Scientist: The target is Glyoxalase domain-containing protein 5, from Tetrapoda: MSHSLPSSQSVRMWGQTPESQLCGNSDQNPSQCLILRLDHIVMTVRNIEDTTRFYSKILGMEVTTFKGDRKALCFGDQKFNLHEVGKEFEPKAAQPIPGSLDICLITEVPLEEVIQRLKAFDVPIEEGPVSRTGAKGPIMSIYFRDPDRNLIEVSNYVTS

The starting design is a 64-residue minibinder: QSDEENLKEMEQMLGLVIEQLEKAEKNGDKKKAKKYRENVKYLIKFIEELKKKIEEKKKKEGKQ

In silico complex, binder last:
Amino acid sequence: MSHSLPSSQSVRMWGQTPESQLCGNSDQNPSQCLILRLDHIVMTVRNIEDTTRFYSKILGMEVTTFKGDRKALCFGDQKFNLHEVGKEFEPKAAQPIPGSLDICLITEVPLEEVIQRLKAFDVPIEEGPVSRTGAKGPIMSIYFRDPDRNLIEVSNYVTS
Amino acid sequence: QSDEENLKEMEQMLGLVIEQLEKAEKNGDKKKAKKYRENVKYLIKFIEELKKKIEEKKKKEGKQ
Repeated sequence: MSHSLPSSQSVRMWGQTPESQLCGNSDQNPSQCLILRLDHIVMTVRNIEDTTRFYSKILGMEVTTFKGDRKALCFGDQKFNLHEVGKEFEPKAAQPIPGSLDICLITEVPLEEVIQRLKAFDVPIEEGPVSRTGAKGPIMSIYFRDPDRNLIEVSNYVTS
Repeated sequence: QSDEENLKEMEQMLGLVIEQLEKAEKNGDKKKAKKYRENVKYLIKFIEELKKKIEEKKKKEGKQ
């Protein structure tokens, strides 16, 4: 094991994110939360093929087709359902505007690998690496834009 | 958030990951130990890159 580190006393950080700033550890909040998880979000896009190519090539999301010719981007147990702007399926968001999303995606892959893939596809990193507070604790994050200028954050829970 | 604040936070995160690595090695958890070694490695790289960015900014401000 390689140590370029201070003593063990100096690595015990004062001021870790308090548990009160994190999402809870209990699924038994009486009458408070009836929701288990996010299943999917609709992303309104200018061009479905540009979007599917971007996310599949850069982040490895799986492109699927459902209900005839509707497209989705699958990752983990979630998906983005894609609507082309002006051709949205009802019911729809009140403001189905391309570029209106700001999304954080969690990766278990080291962020350096994501950084190198963004560079390989000439996608600029707009901000990061930076530390942020995720739902369960500290994350390291990078930010970039997709084809519609949605803000995409990719983050790793490096301490857990 | 300034680069200096980010550097401080990254150094705090590095300390925490090192603590987790030591615990994983003590417990014989080879999978977690491998994960934390990788995280230590890339955090050190990011910290070094950020220090370089801050130093380059200071040189530019000192030359104006």

Where do they meet?

Colleague: Binder helix 1 lies against target P129, the strand residues V130, S131 and P138 to M140, and the tail around V158. Helix 2 reaches that tail and the target's P110 to I115. All structures and outcomes here are computed, not measured. Each round is compared with the reference, the best design so far.

Scientist: Is predicted binding preserved, improved or reduced following V17A+N39D?

Colleague: Greatly reduced, with no reliable pose. Binder V17 packs against target V158 and T159, and binder N39 hydrogen-bonds to the V158 backbone. Shrinking one and charging the other may loosen that grip.

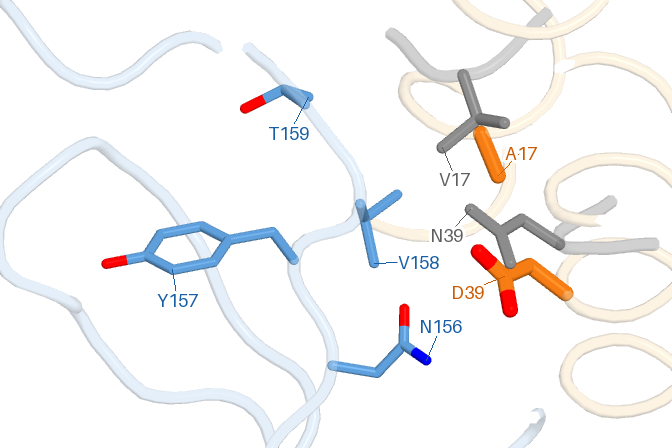
Binder N39D and V17A near target N156 to T159, with old side chains gray, new ones orange and target residues blue. The close-ups each come from a single predicted structure, whose polar contacts are dashed; a bond that most other predictions lack is treated as absent in the text.

Scientist: Does E9R+I18M+K35Y retain, exceed or fall short of the reference's predicted binding?

Colleague: It retains it. Binder R9 keeps the hydrogen bond to target S131, and Y35 trades the target's S160 backbone for N156 and the Y157 backbone. Binder Q1 loses target R132, while position 18 makes no lasting contact.

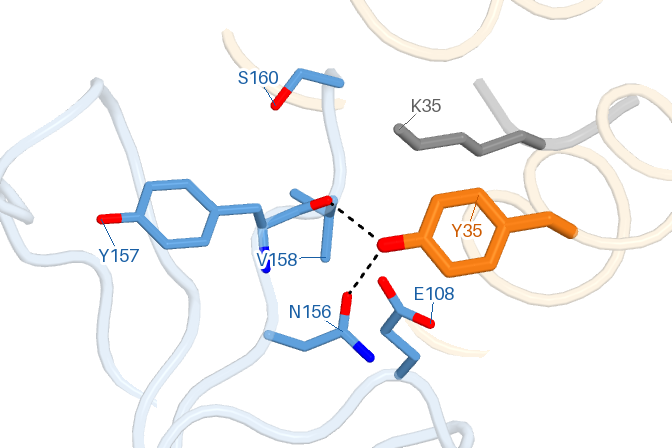
Binder K35Y beside target N156, Y157 and S160.

Scientist: Is L16A+L21M predicted to bind more tightly?

Colleague: No, about as tightly. Binder A16 loses target Q16 but keeps T159, and position 21 stays off the interface, so leucine's bulk at 16 seems dispensable.

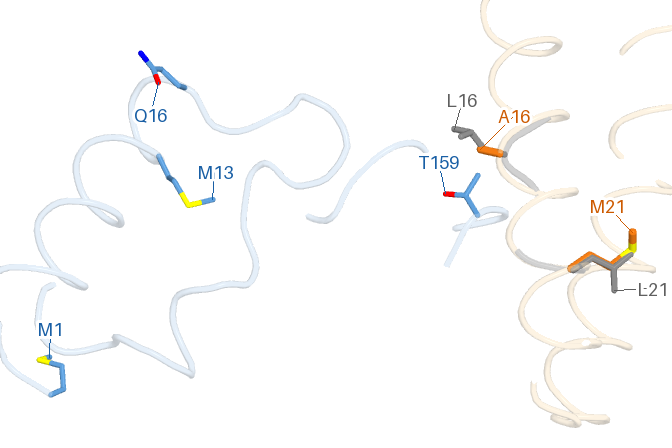
Binder L16A and L21M with target Q16 and T159.

Scientist: Is L21I+F46Q a predicted improvement?

Colleague: No, a large step backward, with no dependable placement. Binder F46 rests on target L111, I115 and P129, a hydrophobic patch that polar glutamine probably covers poorly. L21I, though off the interface, could contribute.

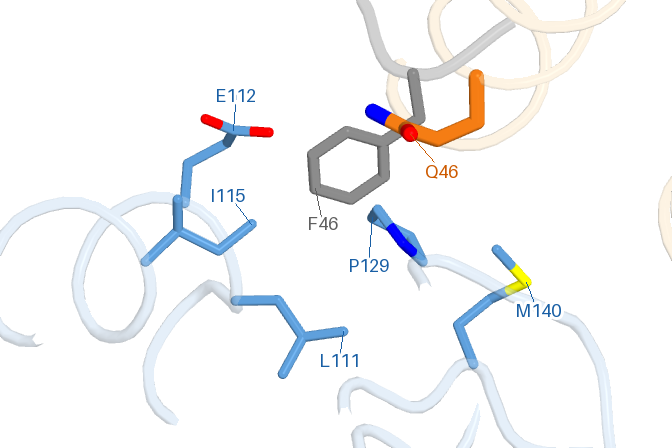
Binder F46Q near target L111, I115 and P129.

Scientist: What happens to predicted binding with M10E+G15W?

Colleague: It drops sharply, and the pose is uncertain. Binder M10 packs against target P129 and M140, where burying a charge is probably costly. Tryptophan also adds bulk at binder position 15, previously without stable contact.

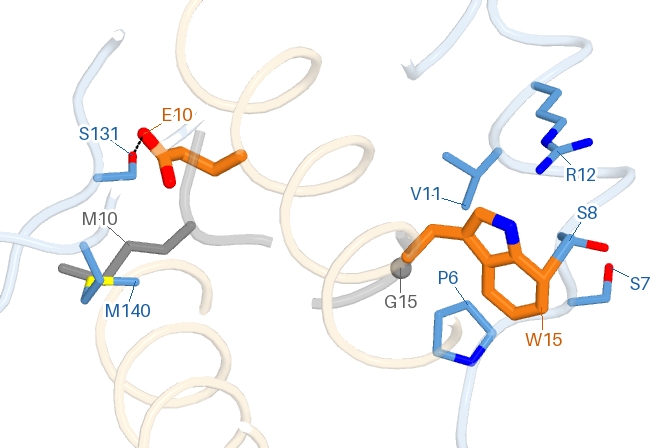
Binder G15W and M10E with target V11, R12, S131 and M140.

Scientist: Does E9N+Y42E match the reference in the predictions?

Colleague: It falls far short and finds no convincing pose. Binder E9 bonds to target S131, and Y42 lies against target P110. Since arginine is tolerated at 9, I suspect the lost ring, perhaps worsened by placing a negative charge near target E112.

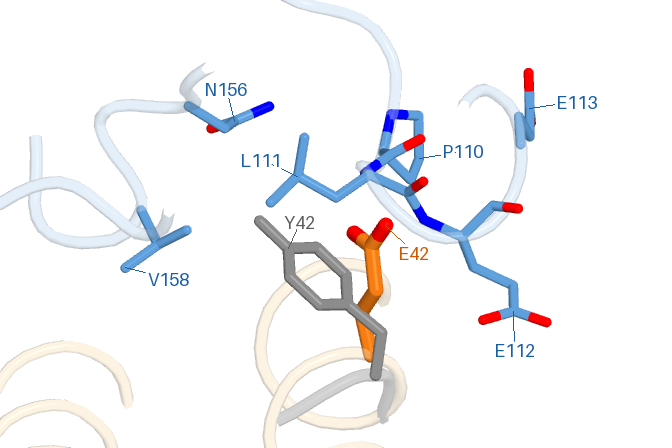
Binder Y42E laid onto the earlier design's pose, near target P110 and E112.

Scientist: Should we expect tighter binding from E9I+E22R?

Colleague: No, much the same. Binder I9 packs against target S131 without a hydrogen bond, Q1 loses target R132, and position 22 stays clear. Neither bond appears essential.

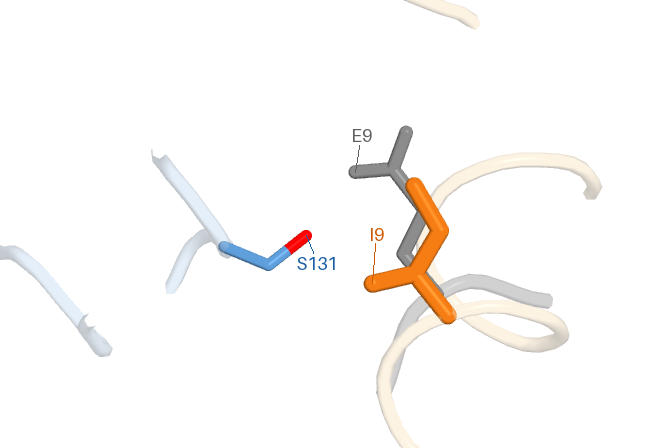
Binder E9I beside target S131.

Scientist: Does V17Y+E19M improve on the reference?

Colleague: No, it's a predicted step backward, with an unreliable pose. Tyrosine may be too large where binder V17 meets target V158 and T159. Binder E19 has no regular partner, but its mutation could still matter.

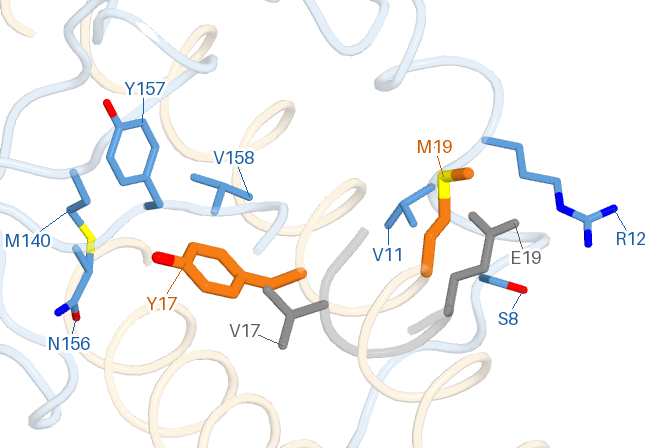
Binder V17Y and E19M with target R12, M140 and V158.

Scientist: Does E9G+M13N+N39K preserve, improve or reduce predicted binding?

Colleague: It improves it greatly and becomes the reference. Binder G9 only grazes target S131, and N13 now supplies a hydrogen bond there, touching V158 and giving up methionine's packing on P138 to M140. Binder K39 bonds to the target's Y157 backbone in place of V158's, and Q20 takes up target T159 as V17 leaves it. Smaller side chains may let helix 1 sit better, but no single mutation can be credited.

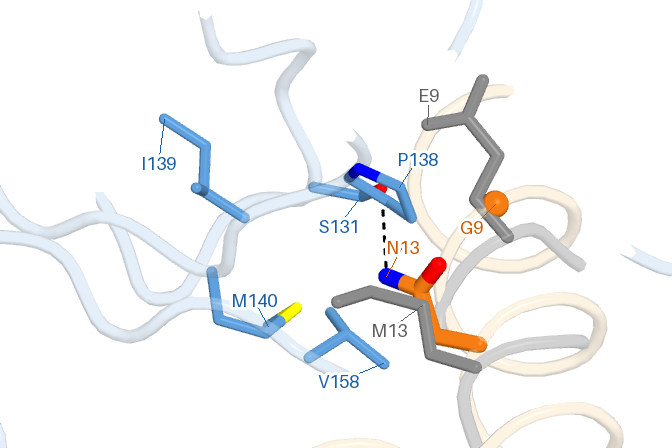
Binder M13N and E9G near target S131, P138 to M140 and V158.

Scientist: Does G9Y+K39M retain that predicted binding?

Colleague: It falls far short. Binder Y9 packs against target S131, and M39 against N156 and V158. However, the bond to the target's Y157 backbone disappears, as does binder K35's to S160. Extra packing apparently cannot replace those polar anchors, though tyrosine's bulk may also hurt.

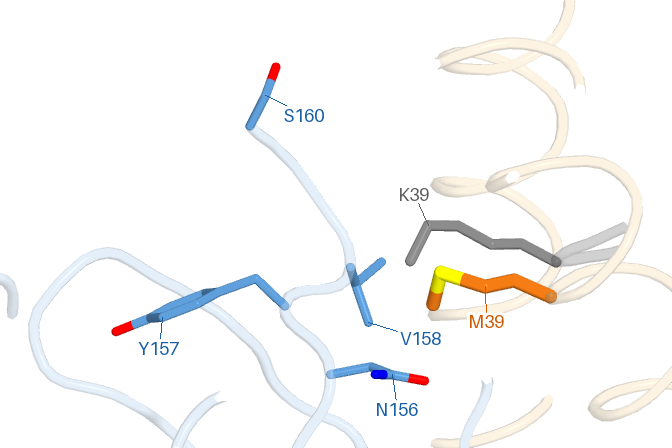
Binder K39M beside target N156, Y157 and V158.

Scientist: Is N13Q+K35Q+L43F expected to bind more tightly?

Colleague: No, less tightly. Binder Q13 shifts its hydrogen bond from target S131 to the I139 backbone, Q35 lets go of target S160, and F43 adds target V158 to its M140 contact. Crowding or the lost bonds could be responsible.

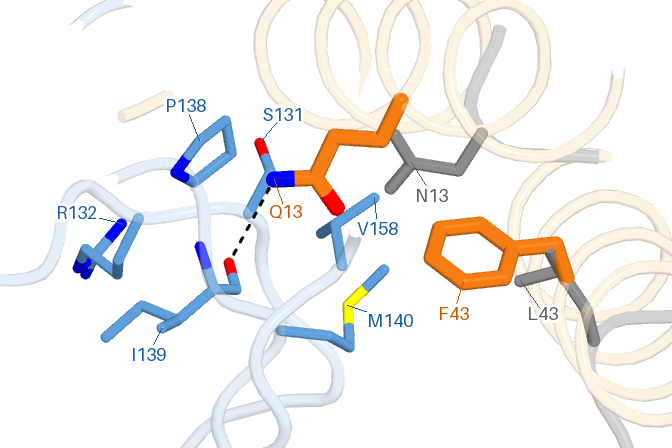
Binder N13Q and L43F among target S131, I139, M140 and V158.

Scientist: Is V40A+E48A an improvement?

Colleague: Yes, a predicted improvement, and it becomes the reference. Neither position holds the target before or after, so contacts don't explain it. Alanine's preference for helices might help.

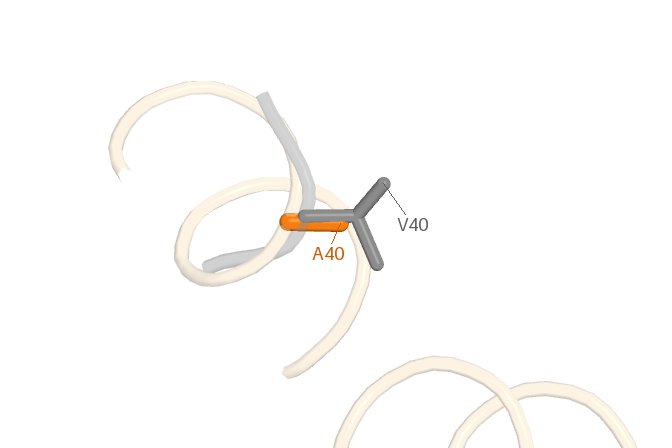
Binder V40A, with the old binder laid onto the new pose and no target residue close enough to draw.

Scientist: How does predicted binding change following E38Q+F46D?

Colleague: It is reduced, and the pose shifts. Binder position 38 still just brushes target P110. Binder D46 keeps target P129 but loses I115, while binder N6 and M10 both lose P129. A small, charged side chain seems ill suited to this hydrophobic patch.

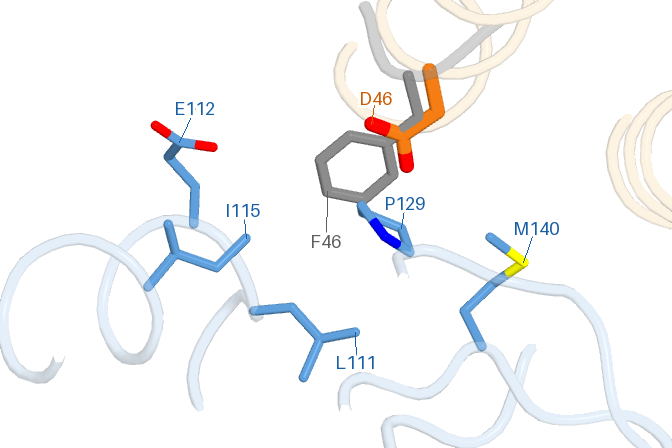
Binder F46D near target L111, I115 and P129.

Scientist: Does Q1I+G15S exceed the reference's predicted binding?

Colleague: It only retains it. Binder position 1 exchanges a hydrogen bond to target R132 for packing on V130, seemingly an even trade, and S15 finds no lasting partner.

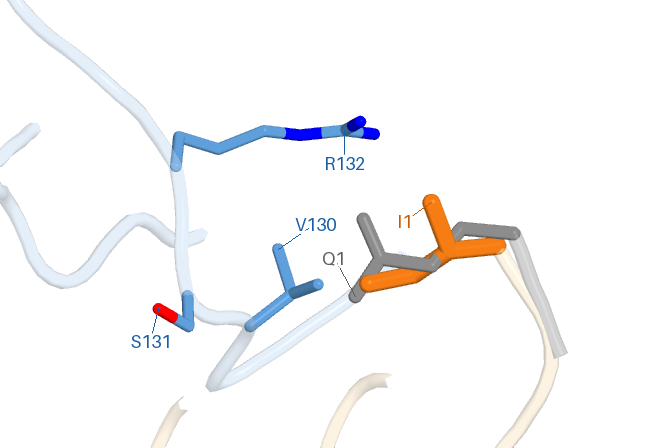
Binder Q1I beside target V130, S131 and R132.

Scientist: Is L14K+F46W predicted to bind more tightly?

Colleague: Yes, more tightly, making it the reference. Binder W46 gives up target I115 but covers L111, P129 and M140 and hydrogen-bonds to E112. Its broad ring and polar NH plausibly suit a greasy patch with an acidic rim. Binder K14 stays off the target, though an indirect contribution is possible.

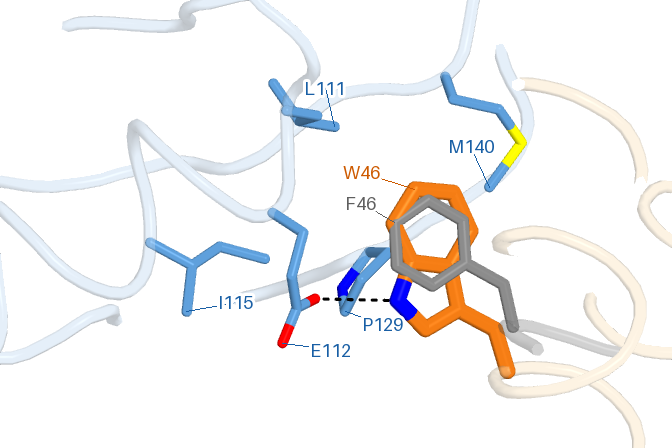
Binder F46W among target L111, E112, P129 and M140.

Scientist: Is N13M+E38K an improvement in the predictions?

Colleague: No, a large step backward. Binder M13 regains packing on target P138 to M140 but cannot keep asparagine's bond to S131. Binder L16 and Q20 lose target Q16 and T159, suggesting a poorer helix fit. Binder K38 still touches target P110, and its reversed charge may share the blame.

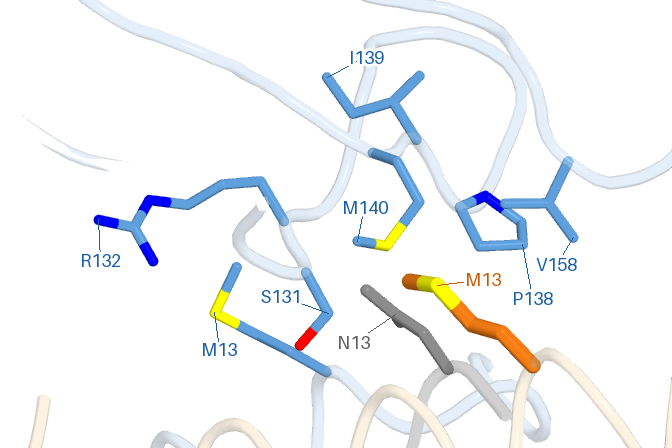
Binder N13M near target S131, P138 to M140 and V158.

Scientist: Does S2T+E55A+K63P preserve, improve or reduce predicted binding?

Colleague: It preserves it, leaving the reference unchanged. None of these binder positions engages the target with either side chain.

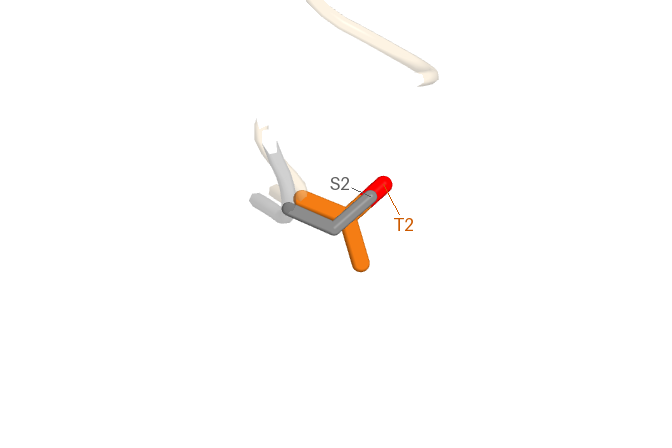
Binder S2T, with no target residue close enough to draw.

Scientist: Which design is best overall?

Colleague: The one carrying E9G+M13N+L14K+N39K+V40A+F46W+E48A, with a confidently modelled interface and far better predicted binding than the start: QSDEENLKGMEQNKGLVIEQLEKAEKNGDKKKAKKYREKAKYLIKWIAELKKKIEEKKKKEGKQ

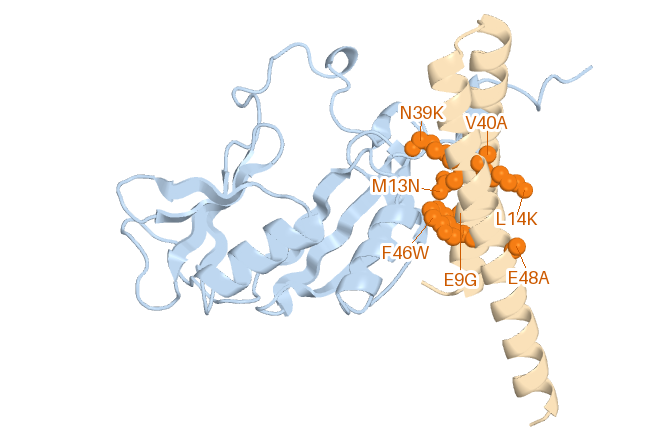
The final complex, with the target pale blue, the binder pale orange and side chains that differ from the start as orange spheres.

Scientist: What does this target want from a binder?

Colleague: The predictions favor hydrophobic cover over target L111, P129 and M140, shared by binder M10, L43 and a large aromatic at 46, preferably tryptophan reaching target E112. Binder Y42 supplies a ring against target P110, and K45 a salt bridge to E112. They also favor a short hydrogen-bonding side chain at binder 13 for target S131, alongside glycine at 9, and donors at 35 and 39 for the backbone of the target's tail.

They disfavor acids at binder 10, 42 and 46, glutamine at 46, longer side chains at 13, methionine at 39, and alanine or tyrosine at 17. Every round combines mutations, so these preferences remain inferences.